The target is the Holliday junction resolvase RuvX from a Bacillota bacterium.

Target sequence: MDEGRNINVIAIDPGTDKCGLAVLDGDGQVCLQEVVAAESAVQRVAEVAKRYAPAVLVVGDRTGSRRFLEVLSREGITQLVKKIEAVDEHLTSEEARRRYLERRRKRSLIYRLIPLGMQVPDRPYDDYVAVILAERYLRERAKRVQ

Starting minibinder sequence: GELERLAAFLREFLPGLRAEMRQMDAEKEEYLENGPPRPDAPSPEQYERERAEHPAVERLFERLLREVEEALA

Every structure and every effect on binding described here is a computational prediction, not a measurement.

## Variant 1

How do Arg5 to Ala, Glu33 to Arg and Asn34 to Gly rate as a change to the starting binder? Beneficial, by prediction, so all three enter the running best. Positions 5 and 33 lie in the binder's first helix and 34 in the following loop. None has a lasting target contact before or after, so the contacts leave the gain unexplained.

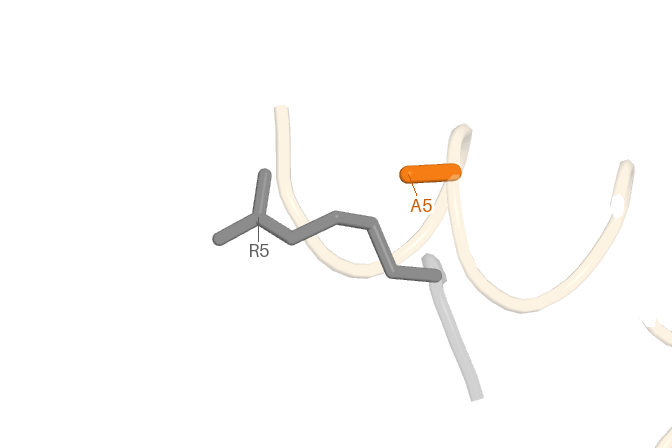
Arg5 to Ala, with no target residue near enough to draw; close-ups show old side chains in gray, new ones in orange and target residues in blue. Each close-up shows one of several predicted models, with close polar atoms joined by dashes; the text goes by what most predictions agree on, which may be fewer bonds.

## Variant 2

Do Gly16 to Trp, Asp40 to Trp and Glu53 to Phe do anything to predicted binding? Yes, they weaken it greatly, leaving no reliable pose. In the running best, Gly16 grazes the target's Leu109, the loop's Asp40 forms a salt bridge with its Arg103, and Glu53, in the second helix, hydrogen-bonds to its Tyr111. Lost polar partners or aromatic crowding could be responsible.

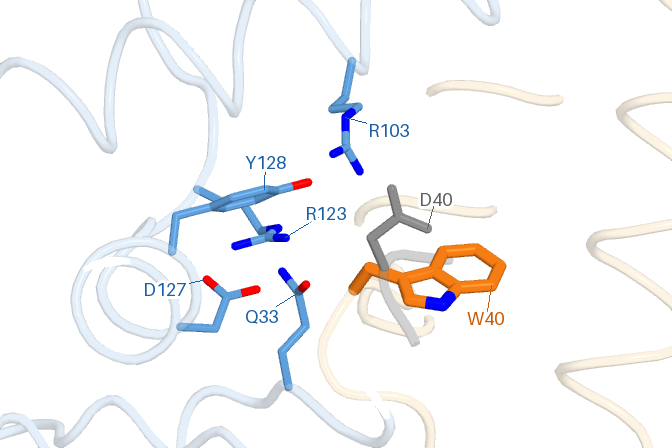
Asp40 to Trp, laid onto the earlier pose near the target's Gln33, Arg103 and Tyr128.

## Variant 3

Does Pro42 to Val enhance binding? No, predicted binding falls sharply, and the binder has no dependable placement. This loop proline rests against the target's Arg107. Valine is also small and nonpolar, which suggests that the ring's shape or its restraint on the backbone matters.

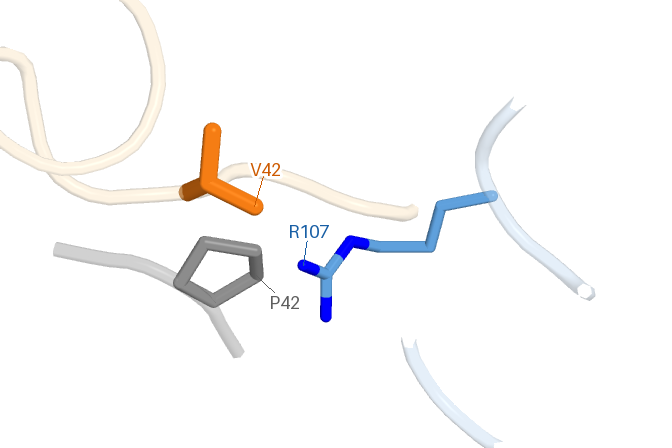
Pro42 to Val beside the target's Arg107.

## Variant 4

Are Phe13 to Leu, Glu53 to Gly and His54 to Ala expected to raise or reduce affinity? They are expected to reduce it greatly, with no convincing pose. The binder's Phe13, in the first helix, lies against the target's Leu109 and Leu113, while Glu53 bonds to Tyr111 and His54 meets Ile110. All three side chains shrink, plausibly uncovering this hydrophobic patch.

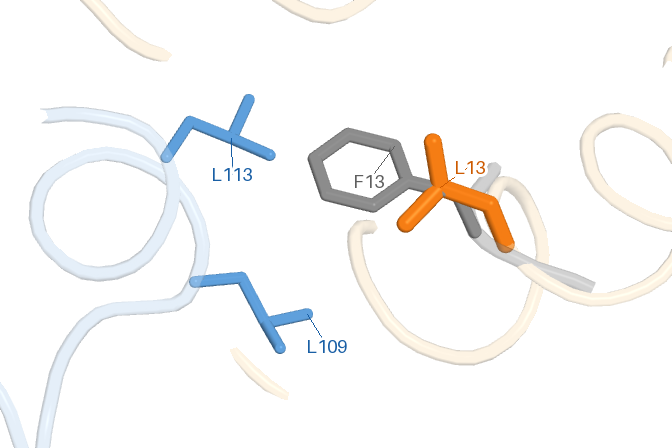
Phe13 to Leu, overlaid on the earlier pose with the target's Leu109 and Leu113.

## Variant 5

Do Phe13 to Val and Arg49 to Asn give better affinity than the running best has? No, predicted affinity is poorer and the pose uncertain. Valine offers the target's two leucines less surface than phenylalanine does. Asparagine, short and neutral, cannot reproduce the salt bridge from Arg49, in the second helix, to the target's Asp122. Either loss could matter.

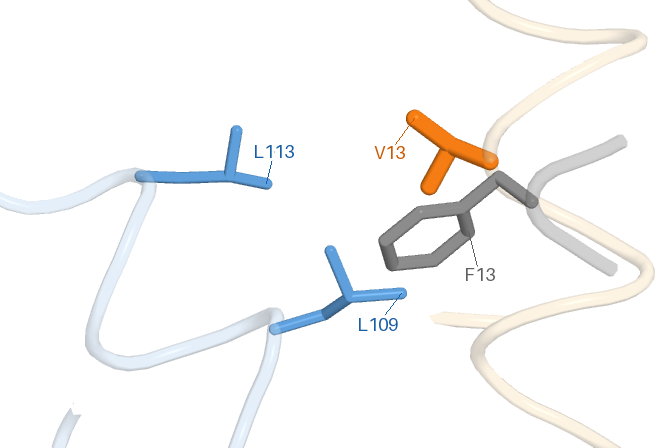
Phe13 to Val beside the target's Leu109 and Leu113.

## Variant 6

In which direction do Gly16 to Arg and Glu50 to Leu push predicted binding? Steeply downward, with no trustworthy pose. The binder's Glu50, in the second helix, touches the target's Arg104 and pairs with Arg107, despite sitting near the like-charged Asp122. Leucine gives up that pairing, while Arg16 adds bulk and charge beside the target's Leu109. Their effects cannot be separated.

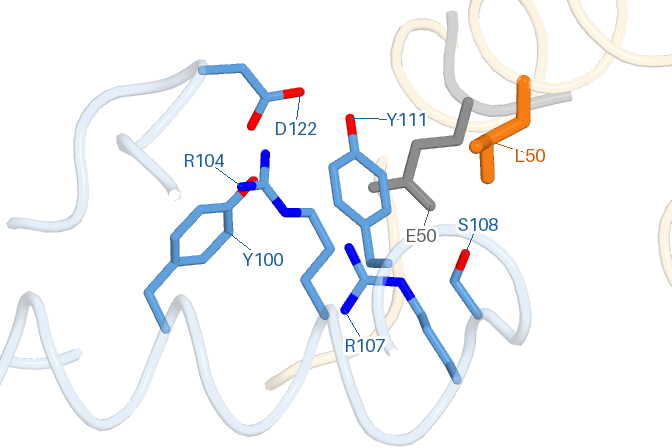
Glu50 to Leu, placed on the earlier pose near the target's Arg104, Arg107 and Asp122.

## Variant 7

How do Glu2 to Arg and Glu70 to Arg rate for binding? Beneficial in the prediction, and both are carried forward. They sit near the binder's two ends and make no persistent target contact with either side chain. The binder becomes less negative, but no contact accounts for the improvement.

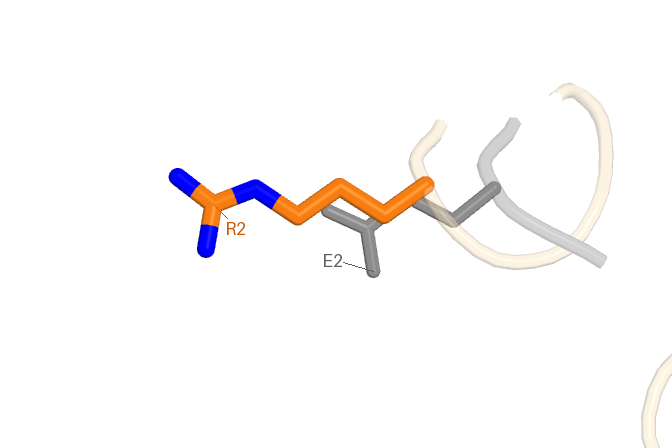
Glu2 to Arg, with no target residue close enough to show.

## Variant 8

Does Glu20 to Lys do anything to binding? Yes, it is predicted to weaken it severely, and no clear pose remains. From the first helix, Glu20 nestles against the target's Ser108 and Leu109 and hydrogen-bonds to the backbone there. Lysine cannot accept such a bond, and its positive charge probably suits this arginine-rich region poorly.

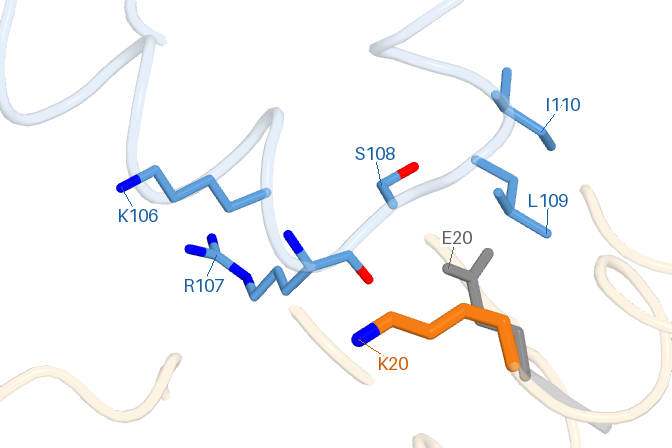
Glu20 to Lys, set on the earlier pose near the target's Arg107, Ser108 and Leu109.

## Variant 9

Does Glu53 to Met enhance binding? Yes, predicted binding improves, and Met53 joins the running best. By this stage the binder's Glu53 only brushes the target's Ile110 and Tyr111, whereas methionine packs against both. A flexible, nonpolar side chain appears to fit this surface better than a charged one.

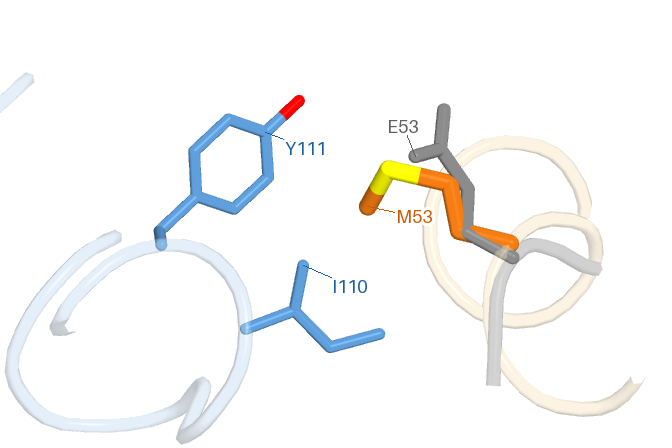
Glu53 to Met beside the target's Ile110 and Tyr111.

## Variant 10

Are Phe13 to Lys, Asp40 to Tyr and Glu50 to Tyr expected to enhance or reduce affinity? A large reduction is expected, without a credible pose. Lysine brings charge to the position facing the target's Leu109 and Leu113, and the tyrosines remove the salt bridges to its Arg103 and Arg107. Any of these could contribute.

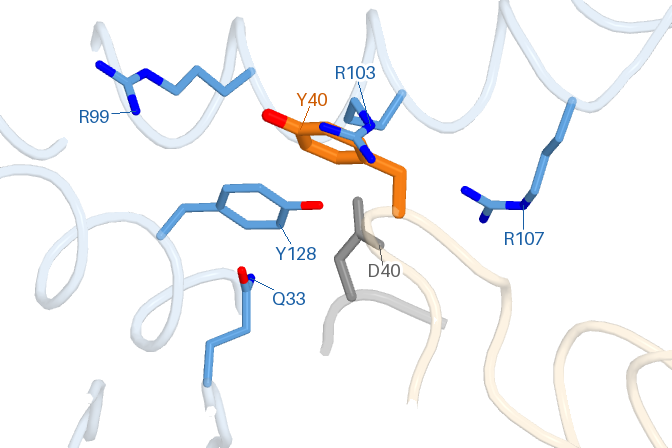
Asp40 to Tyr, laid over the earlier pose near the target's Gln33, Arg103 and Tyr128.

## Variant 11

Do Glu20 to Ser, Asp40 to Phe and Arg49 to Met improve on the running best's affinity? No, predicted affinity is much poorer and the placement unreliable. Serine may be too short to reach the target's backbone at Ser108 and Leu109, as Glu20 does. The other edits remove the charges that pair with its Arg103 and Asp122, so no single cause stands out.

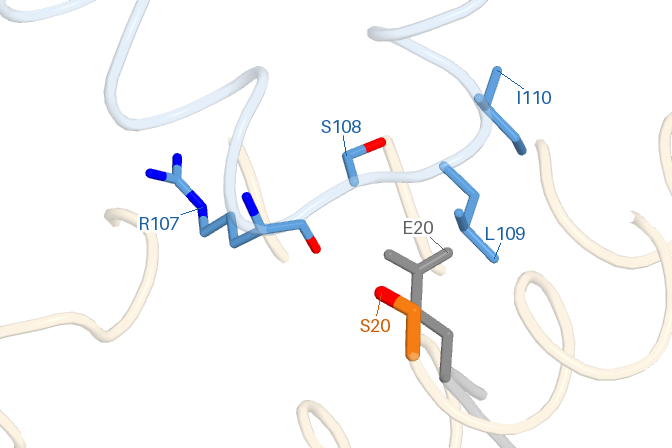
Glu20 to Ser, shown on the earlier pose with the target's Ser108 and Leu109.

## Variant 12

Which way does Ser43 to Asp push predicted binding? Far downward, and the pose becomes doubtful. This loop serine has no stable target contact, so the contacts offer no explanation. Aspartate might disturb the turn into the binder's second helix.

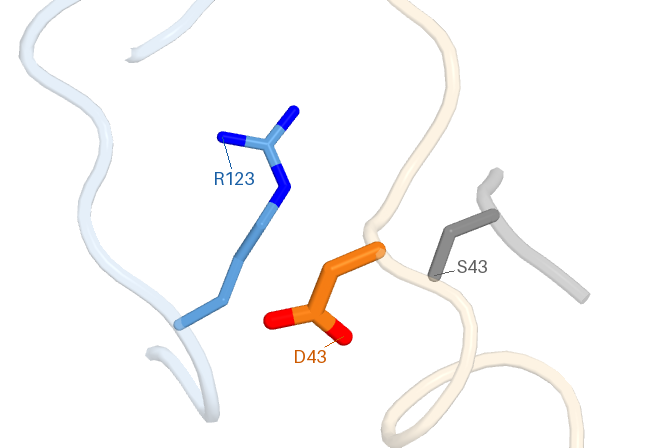
Ser43 to Asp, overlaid on the earlier pose near the target's Arg123.

## Variant 13

How do Pro39 to Glu and Val57 to Ile rate for binding? Very harmful, by prediction, with no settled pose. The binder's Pro39 sits against the target's Val30, Cys31 and Leu32, a largely nonpolar stretch that may reject a charge. Val57, in the second helix, contacts the target's Ile110, where extra bulk might also interfere.

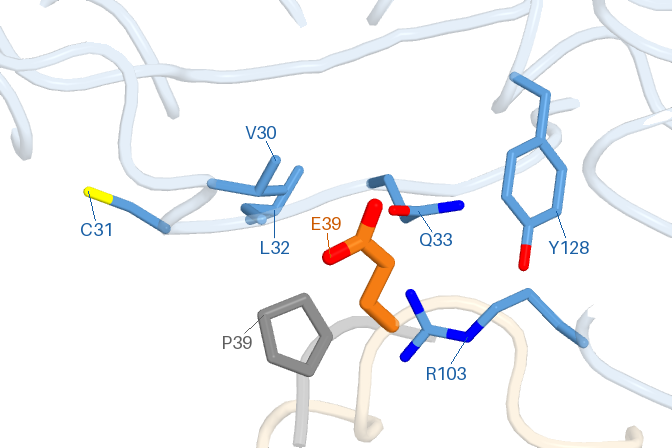
Pro39 to Glu, placed on the earlier pose beside the target's Val30, Cys31 and Leu32.

## Variant 14

Does Arg38 to Tyr do anything to predicted binding? Yes, it weakens it greatly. The binder's Arg38, in the loop, lies near the target's like-charged Arg103, so removing its charge might seem helpful. However, the binder adopts a different pose, with Tyr38 leaning on the target's Lys106 and hydrogen-bonding to its backbone. These contacts apparently fail to replace the original arrangement.

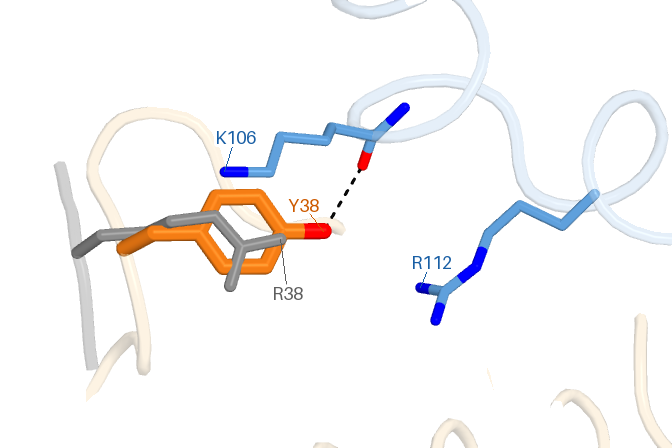
Arg38 to Tyr, with the old binder laid onto the new pose near the target's Lys106 and Arg112.

## Variant 15

Do Arg38 to Tyr and Pro55 to Val together enhance binding? Yes, predicted binding improves, and both are kept. Tyr38 lightly touches the target's Arg103, without the former repulsion. The binder's Asp40 gains packing and a hydrogen bond with the target's Tyr128, while Glu50 loses contact with its Arg104.

Position 55 makes no lasting target contact, yet it alone distinguishes this variant from the previous one. Replacing proline may steady the second helix enough to accommodate Tyr38, although Val55 is not tested alone.

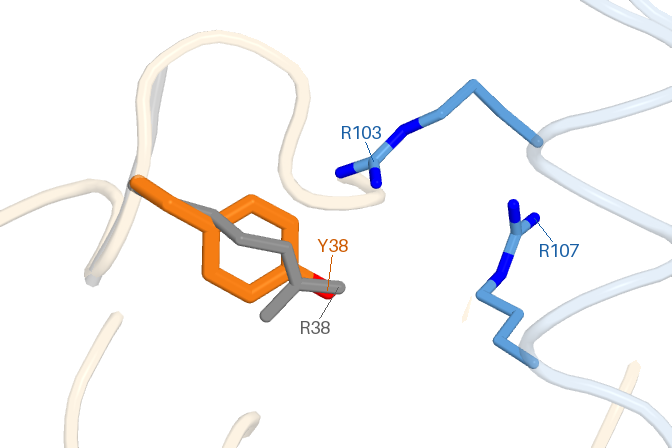
Arg38 to Tyr beside the target's Arg103 and Arg107.

## Variant 16

Are Phe13 to Leu and Met53 to Ala expected to raise or lower affinity? They are expected to lower it greatly. Leu13 still meets the target's Leu109 but loses Leu113, and Ala53 loses Tyr111 and only skims Ile110. The binder's Leu17 gains contact with the target's Leu109, and Glu20 gains a salt bridge to its Arg112, but these seemingly cannot offset the thinner packing.

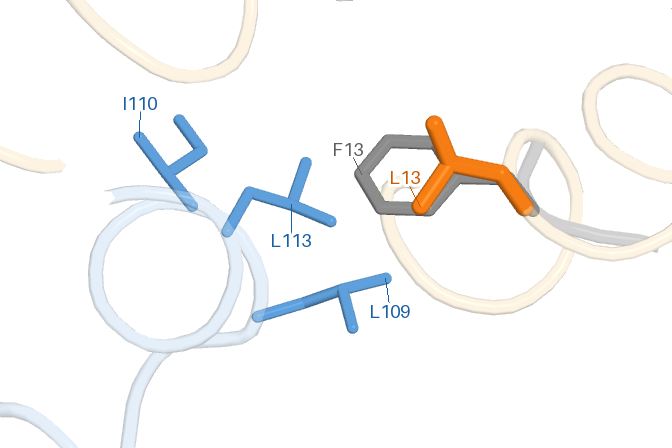
Phe13 to Leu beside the target's Leu109, Ile110 and Leu113.

## What the target wants

The overall best is variant 15, predicted to bind far better than the starting design, with a confidently modelled interface. It carries Arg2, Ala5, Arg33, Gly34, Tyr38, Met53, Val55 and Arg70.

Its sequence is: GRLEALAAFLREFLPGLRAEMRQMDAEKEEYLRGGPPYPDAPSPEQYERERAMHVAVERLFERLLREVERALA

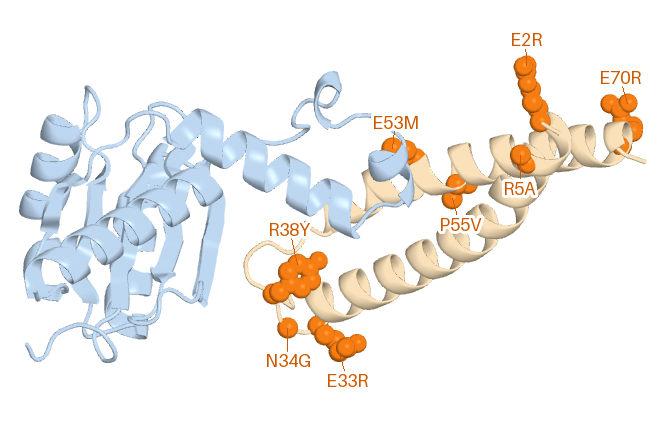
The final complex, with the target pale blue, the binder pale orange and side chains that differ from the start as orange spheres.

The predictions favor generous, mostly nonpolar coverage of the target's Leu109, Ile110, Tyr111 and Leu113, supplied by the binder's Phe9, Phe13, Leu17, Met53, His54, Val57 and Phe61. Methionine at 53 is the only single edit predicted to help. Every variant replacing Phe13 fares worse, though each includes other edits.

Around that patch, they favor keeping the binder's polar partners: Glu20 for the target's Leu109 backbone, Asp40 for Arg103 and Tyr128, Glu50 for Arg107, and Arg49 for Asp122. The binder's Gln46 also hydrogen-bonds to the target's Tyr100, but is never varied. In the loop, they favor Pro39 against the target's Val30 to Leu32 and Pro42 against its Arg107.

The clearest binder edits to avoid are lysine at 20, valine at 42, aspartate at 43, and tyrosine at 38 while Pro55 remains. On weaker evidence from combined edits, the predictions also disfavor bulky residues at 16, aromatics at 40 and smaller side chains over the hydrophobic patch.